Substitutions in a nanobody designed against Streptococcus SecB

The target was the preprotein translocase subunit SecB from Streptococcus.

Target sequence: MAIISFEDYAIDNVSFLTNTMFEGADDSGKLHTEVSFSAEIGISYENARSYVIIKTQIGNCKSEIDSTEVKHVPFQLEVDIRGIYSLNFSDFKSVDNLKDILSTNAIAILYPYLRSFVSTLTAQVNSFPAYVLPVVNFAETLRENNLVEYWGFDELPLNIFNN

Starting nanobody, numbered sequentially along the chain: EVQLLESGGGLVQPGGSLRLSCAASGFYFEFYAMSWVRQAPGKGPEWVSGIEPFGGTTYYADSVKGRFTISRDNSKNTLYLQMNSLRAEDTAVYYCAKGRRIRSLPFDIGYRGQGTLVTVSS

In silico complex, binder last:
């Protein structure tokens, strides 16, 4: 009995650049593929639907950063993935309960699709080993660092919840 | 299938008013930015006005600011354009347009309808 139902996903944005200043691993043998995430979660009362967008950046080739760090970054990749979910508001106790489920369960459902896309894309570049996103609880990290943006929740009628 | 059906065009005198409607279906209407684009005879398309998802911020081309008002009714999946103080240069086919992705900017024109003709003539 799923409290939210995953309907579909889509890739909204892909930006990939090979780093032409790349010189290989650092002195420790590590490639610099730092990852940053943020998420956006929106809700529609009229359609009983939610969307979740995970915004992902891998690698950092910014010119303002130490040039020695850039030499070990093989690429810069940005990927935005969205999931669409159906829900029944009477299954939730409050706005906070709804936000908690979407920022945990909905993200956890969508993340494997992002992992699959990134690994496939980077493998096909054929210039370095495929990059695989880590298996971590990103939902908890995103929430603790205020990296989740919520849209449409302030307009929900308070009487639609099972409290 | 995304469908956008414009209506409300017609012949109107300068200084008059007209209200365009766009009935939308086939997508989660309120999640998308919506806009109006017009194309005058012999000219390229011109973005006129846009509205953020959920009925947020509205945007207008300088040529229509203060005269046109964009709005949306998410419960009816309908986009509106109220046109006041119409001028001859407003004569064009007006198209309803949907952004390509959820939370798109109003300038991100993806799908357009068939359009509705507005003629401003004395």
């Amino acid at each position: 009995m799923a409290i939210i139902s995953f309907e579909d996903y889509a890739i909204d944005n892909v930006s990939f650049l090979t780093n032409t200043m790349f010189e290989g691993a650092d002195d420790s043998g590590k490639l610099h593929t730092e990852v940053s995430f943020s998420a956006e979660i929106g809700i529609s009362y009229e359609n009983a639907r939610s969307y979740v967008i995970i915004k992902t950046q891998i690698g950092n080739c910014k010119s303002e950063i130490d040039s020695t760090e850039v030499k070990h970054v093989p690429f810069q990749l940005e990927v935005d993935i969205r999931g669409i979910y159906s829900l029944n508001f009477s299954d939730f106790k409050s706005v906070d309960n709804l936000k908690d489920i979407l920022s945990t369960n909905a993200i956890a459902i969508l993340y494997p699709y992002l992992r699959s896309f990134v690994s496939t894309l980077t493998a096909q570049v054929n210039s370095f080993p495929a990059y695989v996103l880590p298996v971590v609880n990103f939902a908890e990290t995103l929430r603790e660092n205020n990296l989740v943006e919520y849209w449409g929740f302030d307009e929900l009628p308070l009487n639609i919840f099972n409290n | 299938e995304v469908q956008l059906l414009e209506s409300g065009g017609g012949l109107v005198q300068p200084g008059g008013s007209l209200r365009l409607s766009c009935a939308a279906s086939g997508f989660y209407f309120e999640f998308y930015a919506m806009s109006w684009v017009r194309q005058a005879p012999g000219k390229g398309p011109e973005w006129v006005s846009g509205i953020e998802p959920f009925g947020g911020t509205t945007y207008y081309a300088d040529s229509v600011k203060g005269r046109f008002t964009i709005s949306r009714d998410n419960s009816k999946n309908t986009l509106y354009l109220q046109m006041n103080s119409l001028r001859a240069e407003d004569t064009a086919v007006y198209y309803c347009a949907k952004g390509r992705r959820i939370r798109s900017l109003p300038f991100d024109i993806g799908y357009r309808g068939q359009g509705t003709l507005v003629t401003v003539s004395s």

All structures and changes in binding described here were predicted by computation, and none was measured.

The first candidate carried L105S in the nanobody's CDR3. The starting design could not be placed reliably on the target, so the leucine's contacts were unknown. The binder bearing L105S was predicted to outperform it by a wide margin and became the parent sequence, the base for further substitutions. S105 made no consistent contact with the target, so any benefit was probably indirect, perhaps through the shape of the loop.

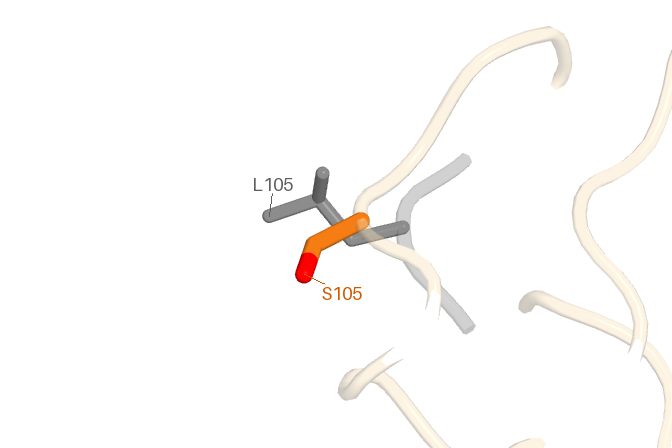
L105S, with no target residue near enough to draw; close-ups show the old side chain in gray, the new one in orange and target residues in blue. Here and below, any dashes link polar atoms that lie close in one sampled model; a bond that most other predictions lack is treated as absent in the text.

The next candidate paired Y28T in CDR1 with R101N in CDR3. Y28 had rested against target N47 and R49, hydrogen bonding to the latter, while R101 had touched target D12. Under this variant, the modelled interaction was strongly disfavoured, and no dependable binding mode emerged. The shorter side chains may have failed to reach their partners, though either substitution could have been responsible.

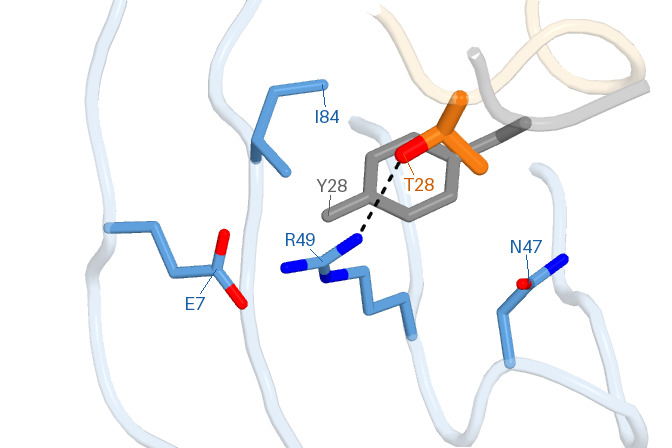
Y28T with target E7, N47, R49 and I84.

Y28L, F31Y and R101N were then combined. Besides Y28 at target N47 and R49 and R101 at target D12, this altered F31 of CDR1, which had nestled among target I43, S44, R49, S50 and Y51. Against the parent sequence, predicted binding was far weaker, and the binder's placement was uncertain. Leucine cannot supply tyrosine's hydrogen bond, and a new hydroxyl at position 31 might have crowded a snug site.

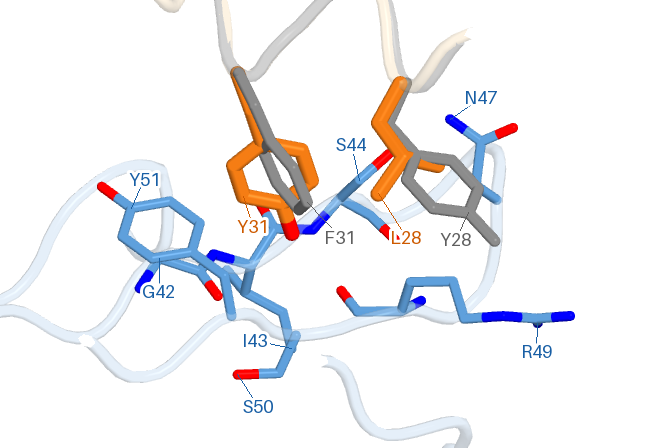
F31Y and Y28L overlaid on the parent's pose, with target residues including I43, N47, R49 and Y51.

F31G, made alone, removed the ring that had lain against target I43, S44 and R49 through Y51. The binder bearing it fell far short of the parent sequence in the prediction and had no well-defined position on the target. Glycine probably left this patch of strands uncovered and may also have loosened CDR1.

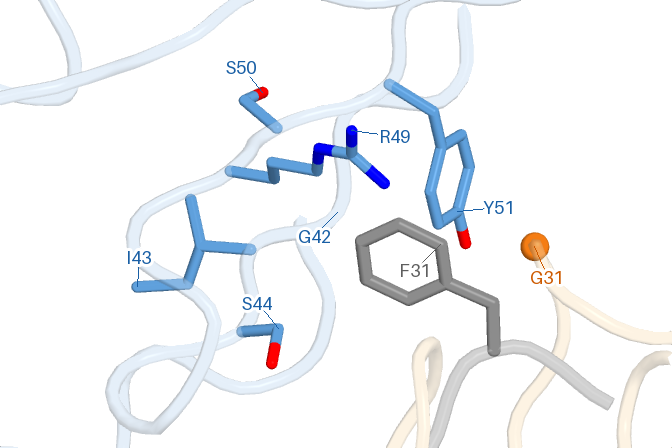
F31G with target G42, I43, S44, R49, S50 and Y51.

I109L changed a CDR3 residue that had no lasting contact with the target. With this substitution, the interaction was predicted to be heavily disfavoured, and no reliable complex was obtained. The contacts did not explain the result, although isoleucine's branching near the backbone may have helped hold the loop in shape.

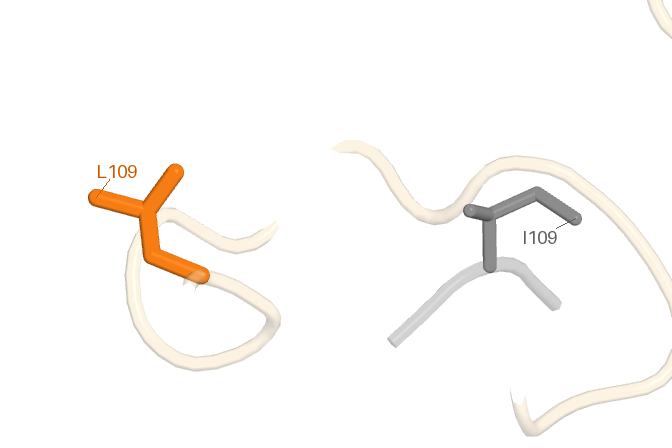
I109L overlaid on the parent's pose, with no target residue near enough to draw.

Another candidate combined F31Y, F54W and R103E. F31 had occupied the patch around target I43 and Y51, and F54 in CDR2 had leaned on target Y51, W151 and G152. R103 in CDR3 had formed a salt bridge with target E40 while lying against target Y51 and W151. Relative to the parent sequence, computed binding was much weaker, with no trustworthy geometry. Glutamate would be expected to repel target E40, and the enlarged rings may have fitted poorly.

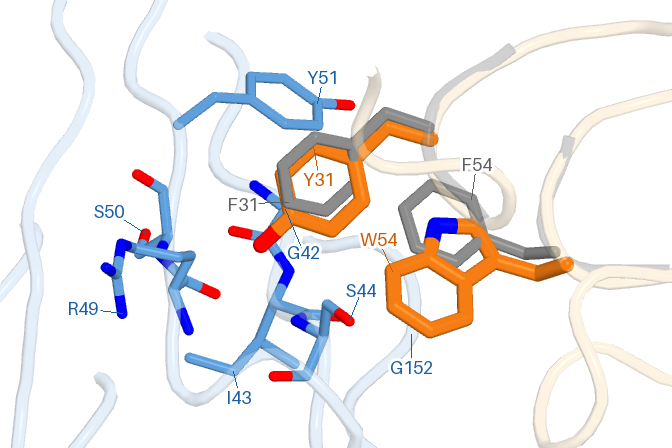
F31Y and F54W overlaid on the parent's pose, with target residues including I43, R49, Y51 and G152.

G55K in CDR2 came with R101Y. G55 had made no regular target contact, whereas R101 had touched target D12. The binder bearing this pair was predicted to underperform the parent sequence greatly, and its contacts could not be assigned. Losing a positive charge beside the aspartate was one plausible cause, but the two effects were not separated.

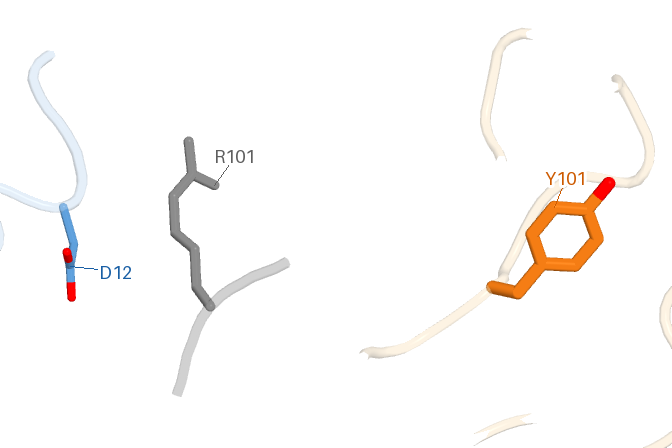
R101Y overlaid on the parent's pose, with target D12.

E30D and R103K each preserved a charge. E30 in CDR1 had touched and hydrogen bonded to target S44, and R103 had paired with target E40 beside Y51 and W151. Under this variant, modelled association was sharply disfavoured, and the binder found no clear orientation. Charge alone was apparently insufficient: aspartate has less reach than glutamate, and lysine lacks arginine's flat guanidinium group.

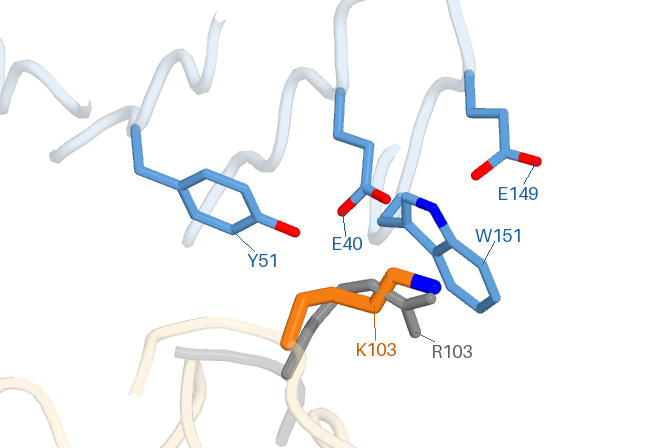
R103K with target E40, Y51, E149 and W151.

Y28D, F31Y and F54Y altered three aromatic residues. Y28 had met target N47 and R49, F31 the patch around target I43, and F54 target Y51, W151 and G152. Compared with the parent sequence, expected binding was far weaker, without a convincing complex. All three substitutions added polarity, which may have made these positions more costly to bury.

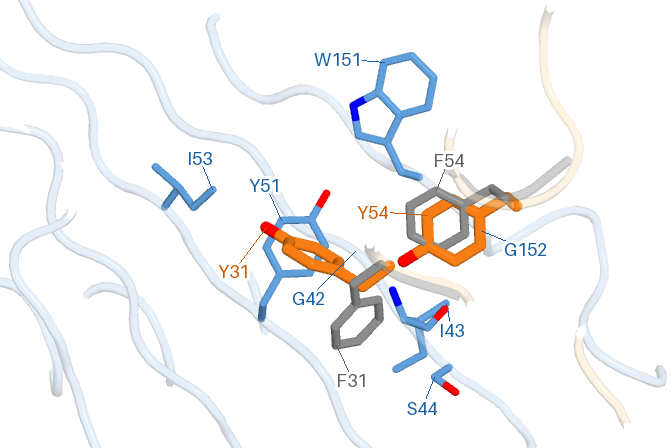
F31Y and F54Y overlaid on the parent's pose, with target residues including I43, Y51, I53 and W151.

R103H changed only the arginine that had engaged target E40, Y51 and W151. The binder bearing it underperformed the parent sequence in the model. H103 still lay against both aromatic residues, but the salt bridge was gone. Being shorter and mostly uncharged, histidine probably reproduced arginine's packing without its attraction to the glutamate.

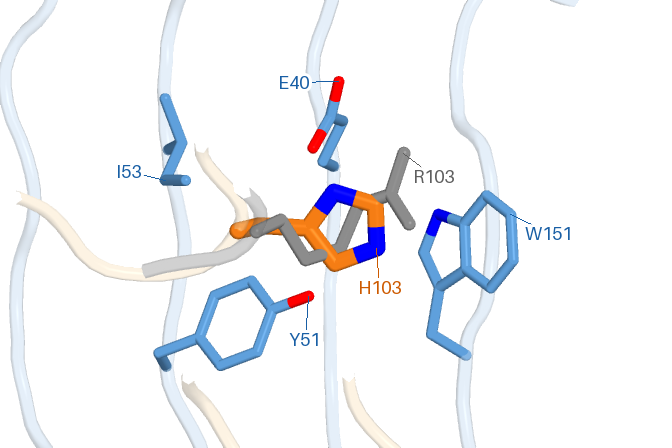
R103H with target E40, Y51, I53 and W151.

R103L replaced the same arginine, beside target E40, Y51 and W151, with an aliphatic side chain. Here the computed interaction was strongly disfavoured relative to the parent sequence, and the docking became uncertain. Leucine offers neither a charge nor a flat face for stacking on aromatic rings, which may explain why it cost more than histidine.

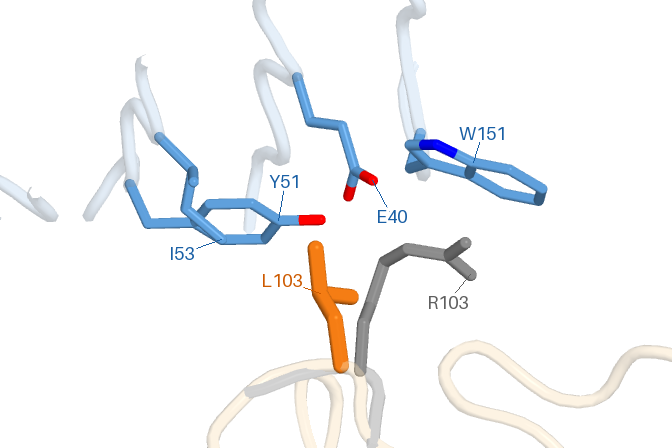
R103L overlaid on the parent's pose, with target E40, Y51, I53 and W151.

F31Q, I102L and R103Q were made together. I102 in CDR3 had sat against target Y51, I53 and R82, and both F31 and R103 had also reached target Y51. Versus the parent sequence, predicted binding was much weaker, with no settled arrangement. The glutamines removed an aromatic ring and a positive charge, either of which might have sufficed, so the effect of I102L remained unknown.

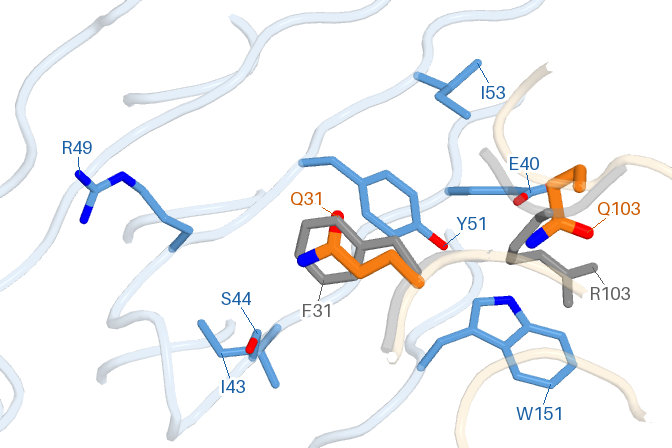
F31Q and R103Q overlaid on the parent's pose, with target residues including E40, I43, Y51 and W151.

Y28N, E30S and R103T replaced the residues that had made polar bonds to target R49, S44 and E40, respectively. The binder bearing them was computed to trail far behind the parent sequence and could not be positioned with any certainty. The replacements were polar too, but probably too short to maintain the same bonds and packing.

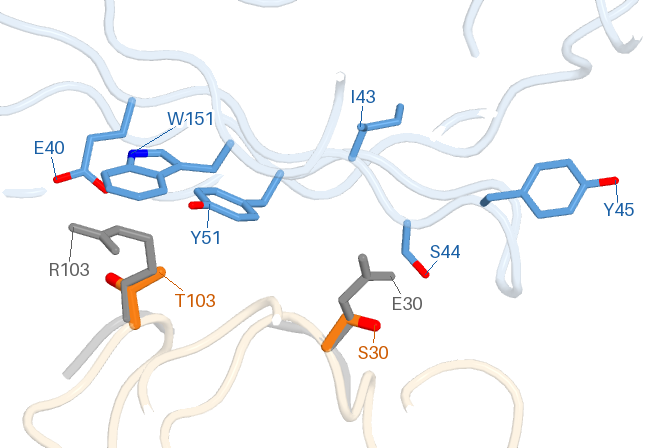
R103T and E30S overlaid on the parent's pose, with target residues including E40, S44, Y51 and W151.

E52T in CDR2 accompanied R100K and R101S in CDR3. Of the original residues, only R101 had consistently touched the target, at D12. Under this variant, the predicted interaction was greatly disfavoured, leaving the interface unresolved. Every candidate that replaced R101 had fared poorly, which hinted at a role for it, but each had carried other substitutions as well.

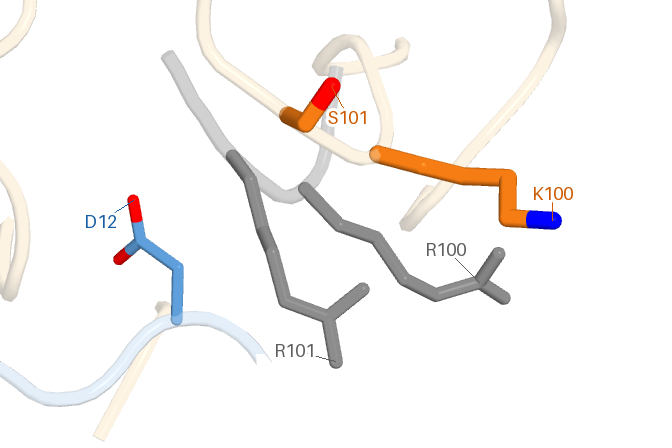
R101S and R100K with target D12.

E30Y was paired with E52N. E30 had hydrogen bonded to target S44, while E52 had lacked a stable partner on the target. Against the parent sequence, modelled binding was stronger, and this candidate became the new parent. Y30 gave up the hydrogen bond but spread across target S44, N47 and R49, while binder Y28 lost its packing against R49. N52 did not engage the target. The ring's broader coverage may have helped, as might removing negative charges facing an acidic target, but neither substitution was tested alone.

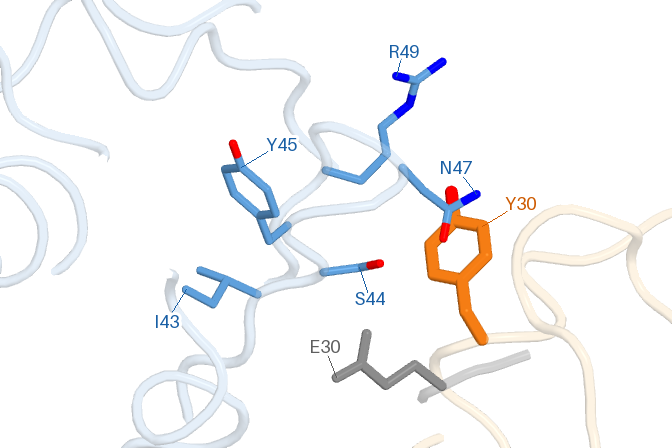
E30Y with target I43, S44, Y45, N47 and R49.

F54V and R103G were introduced into this parent, where F54 had touched target Y51, W151 and G152, and R103 had met target W151 and formed the salt bridge with target E40. The binder bearing both was predicted to do far worse than the parent sequence, and no credible complex resulted. Trimming both side chains probably stripped away packing around target W151 along with the charge pair.

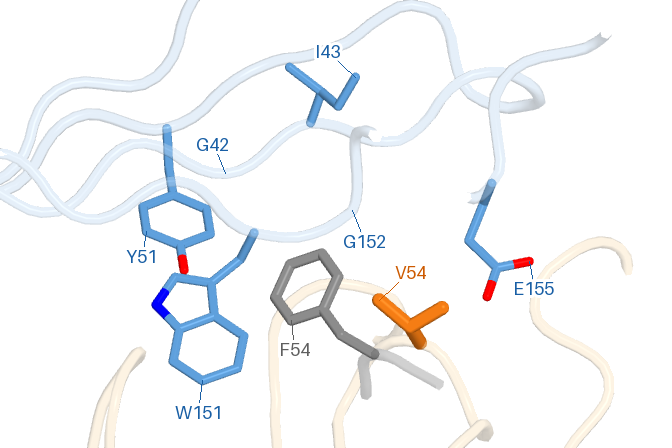
F54V with target residues including Y51, W151, G152 and E155.

Y30E restored the glutamate in CDR1, alongside G55K and T57I in CDR2. Y30 had covered target S44, N47 and R49, G55 had only grazed target E155, and T57 had made no persistent contact. Under this variant, the computed interaction was favoured over that of the parent sequence, and all three substitutions were kept. E30 now touched target S44 and N47, with a hydrogen bond to N47 and a salt bridge to target R49. Binder Y28 lost a hydrogen bond to target E7 but gained packing against target D8 and R49, and the binder's framework residue N74 came to rest on target E46.

K55 still only brushed target E155, and I57 had no regular partner. The gain may have come from the rearranged CDR1 contacts or from lysine's general attraction to an acidic surface, so it did not establish glutamate as superior to tyrosine at position 30. It did suggest that R101Y had been the costlier partner in the earlier pairing with G55K, although the parent differed.

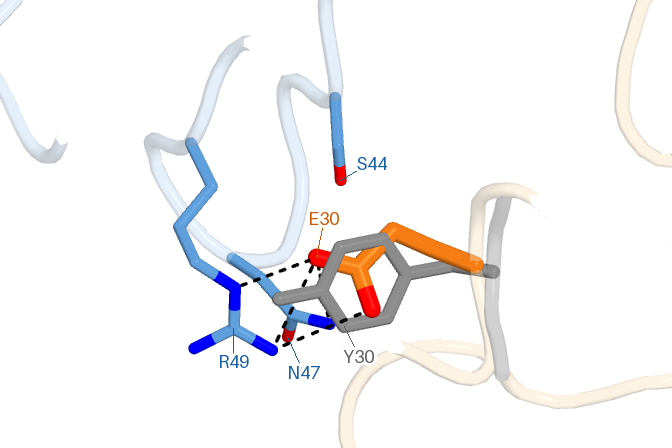
Y30E with target S44, N47 and R49.

This candidate was the best overall, with a confidently modelled interface and far better predicted binding than the starting nanobody. It carried E52N, G55K, T57I and L105S.

Final sequence: EVQLLESGGGLVQPGGSLRLSCAASGFYFEFYAMSWVRQAPGKGPEWVSGINPFKGITYYADSVKGRFTISRDNSKNTLYLQMNSLRAEDTAVYYCAKGRRIRSSPFDIGYRGQGTLVTVSS

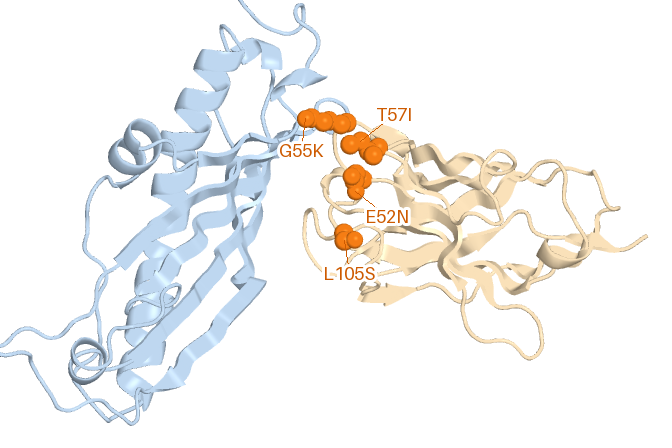
The final complex, with the target in pale blue, the binder in pale orange and the side chains that differ from the start as orange spheres.

The predictions favoured a binder that covered the target's strands around Y51 with hydrophobic side chains. Binder F31 lay among target I43, S44, R49, S50, Y51 and I84, binder F54 against target Y51, W151 and G152, and binder I102 against target Y51, I53 and R82. At binder position 103 they favoured arginine, which could both pair with target E40 and lie against target W151. Single substitutions supported the importance of F31 and R103, whereas the case for F54 and I102 rested on contacts and combined changes.

Around that core, the models favoured a tyrosine at binder position 28, reaching target D8, R49 and I84, and a side chain at position 30 long enough to span target S44, N47 and R49, whether glutamate or tyrosine. Binder N74 added packing against target E46 and a backbone hydrogen bond to target N47. The predictions argued against removing the ring of F31 or replacing R103 and, less directly, against shrinking the other aromatic residues, adding a hydroxyl to either phenylalanine or replacing R101. They also favoured serine over leucine at binder position 105 and isoleucine over leucine at 109, suggesting that CDR3 residues can matter greatly even without steady contact with the target.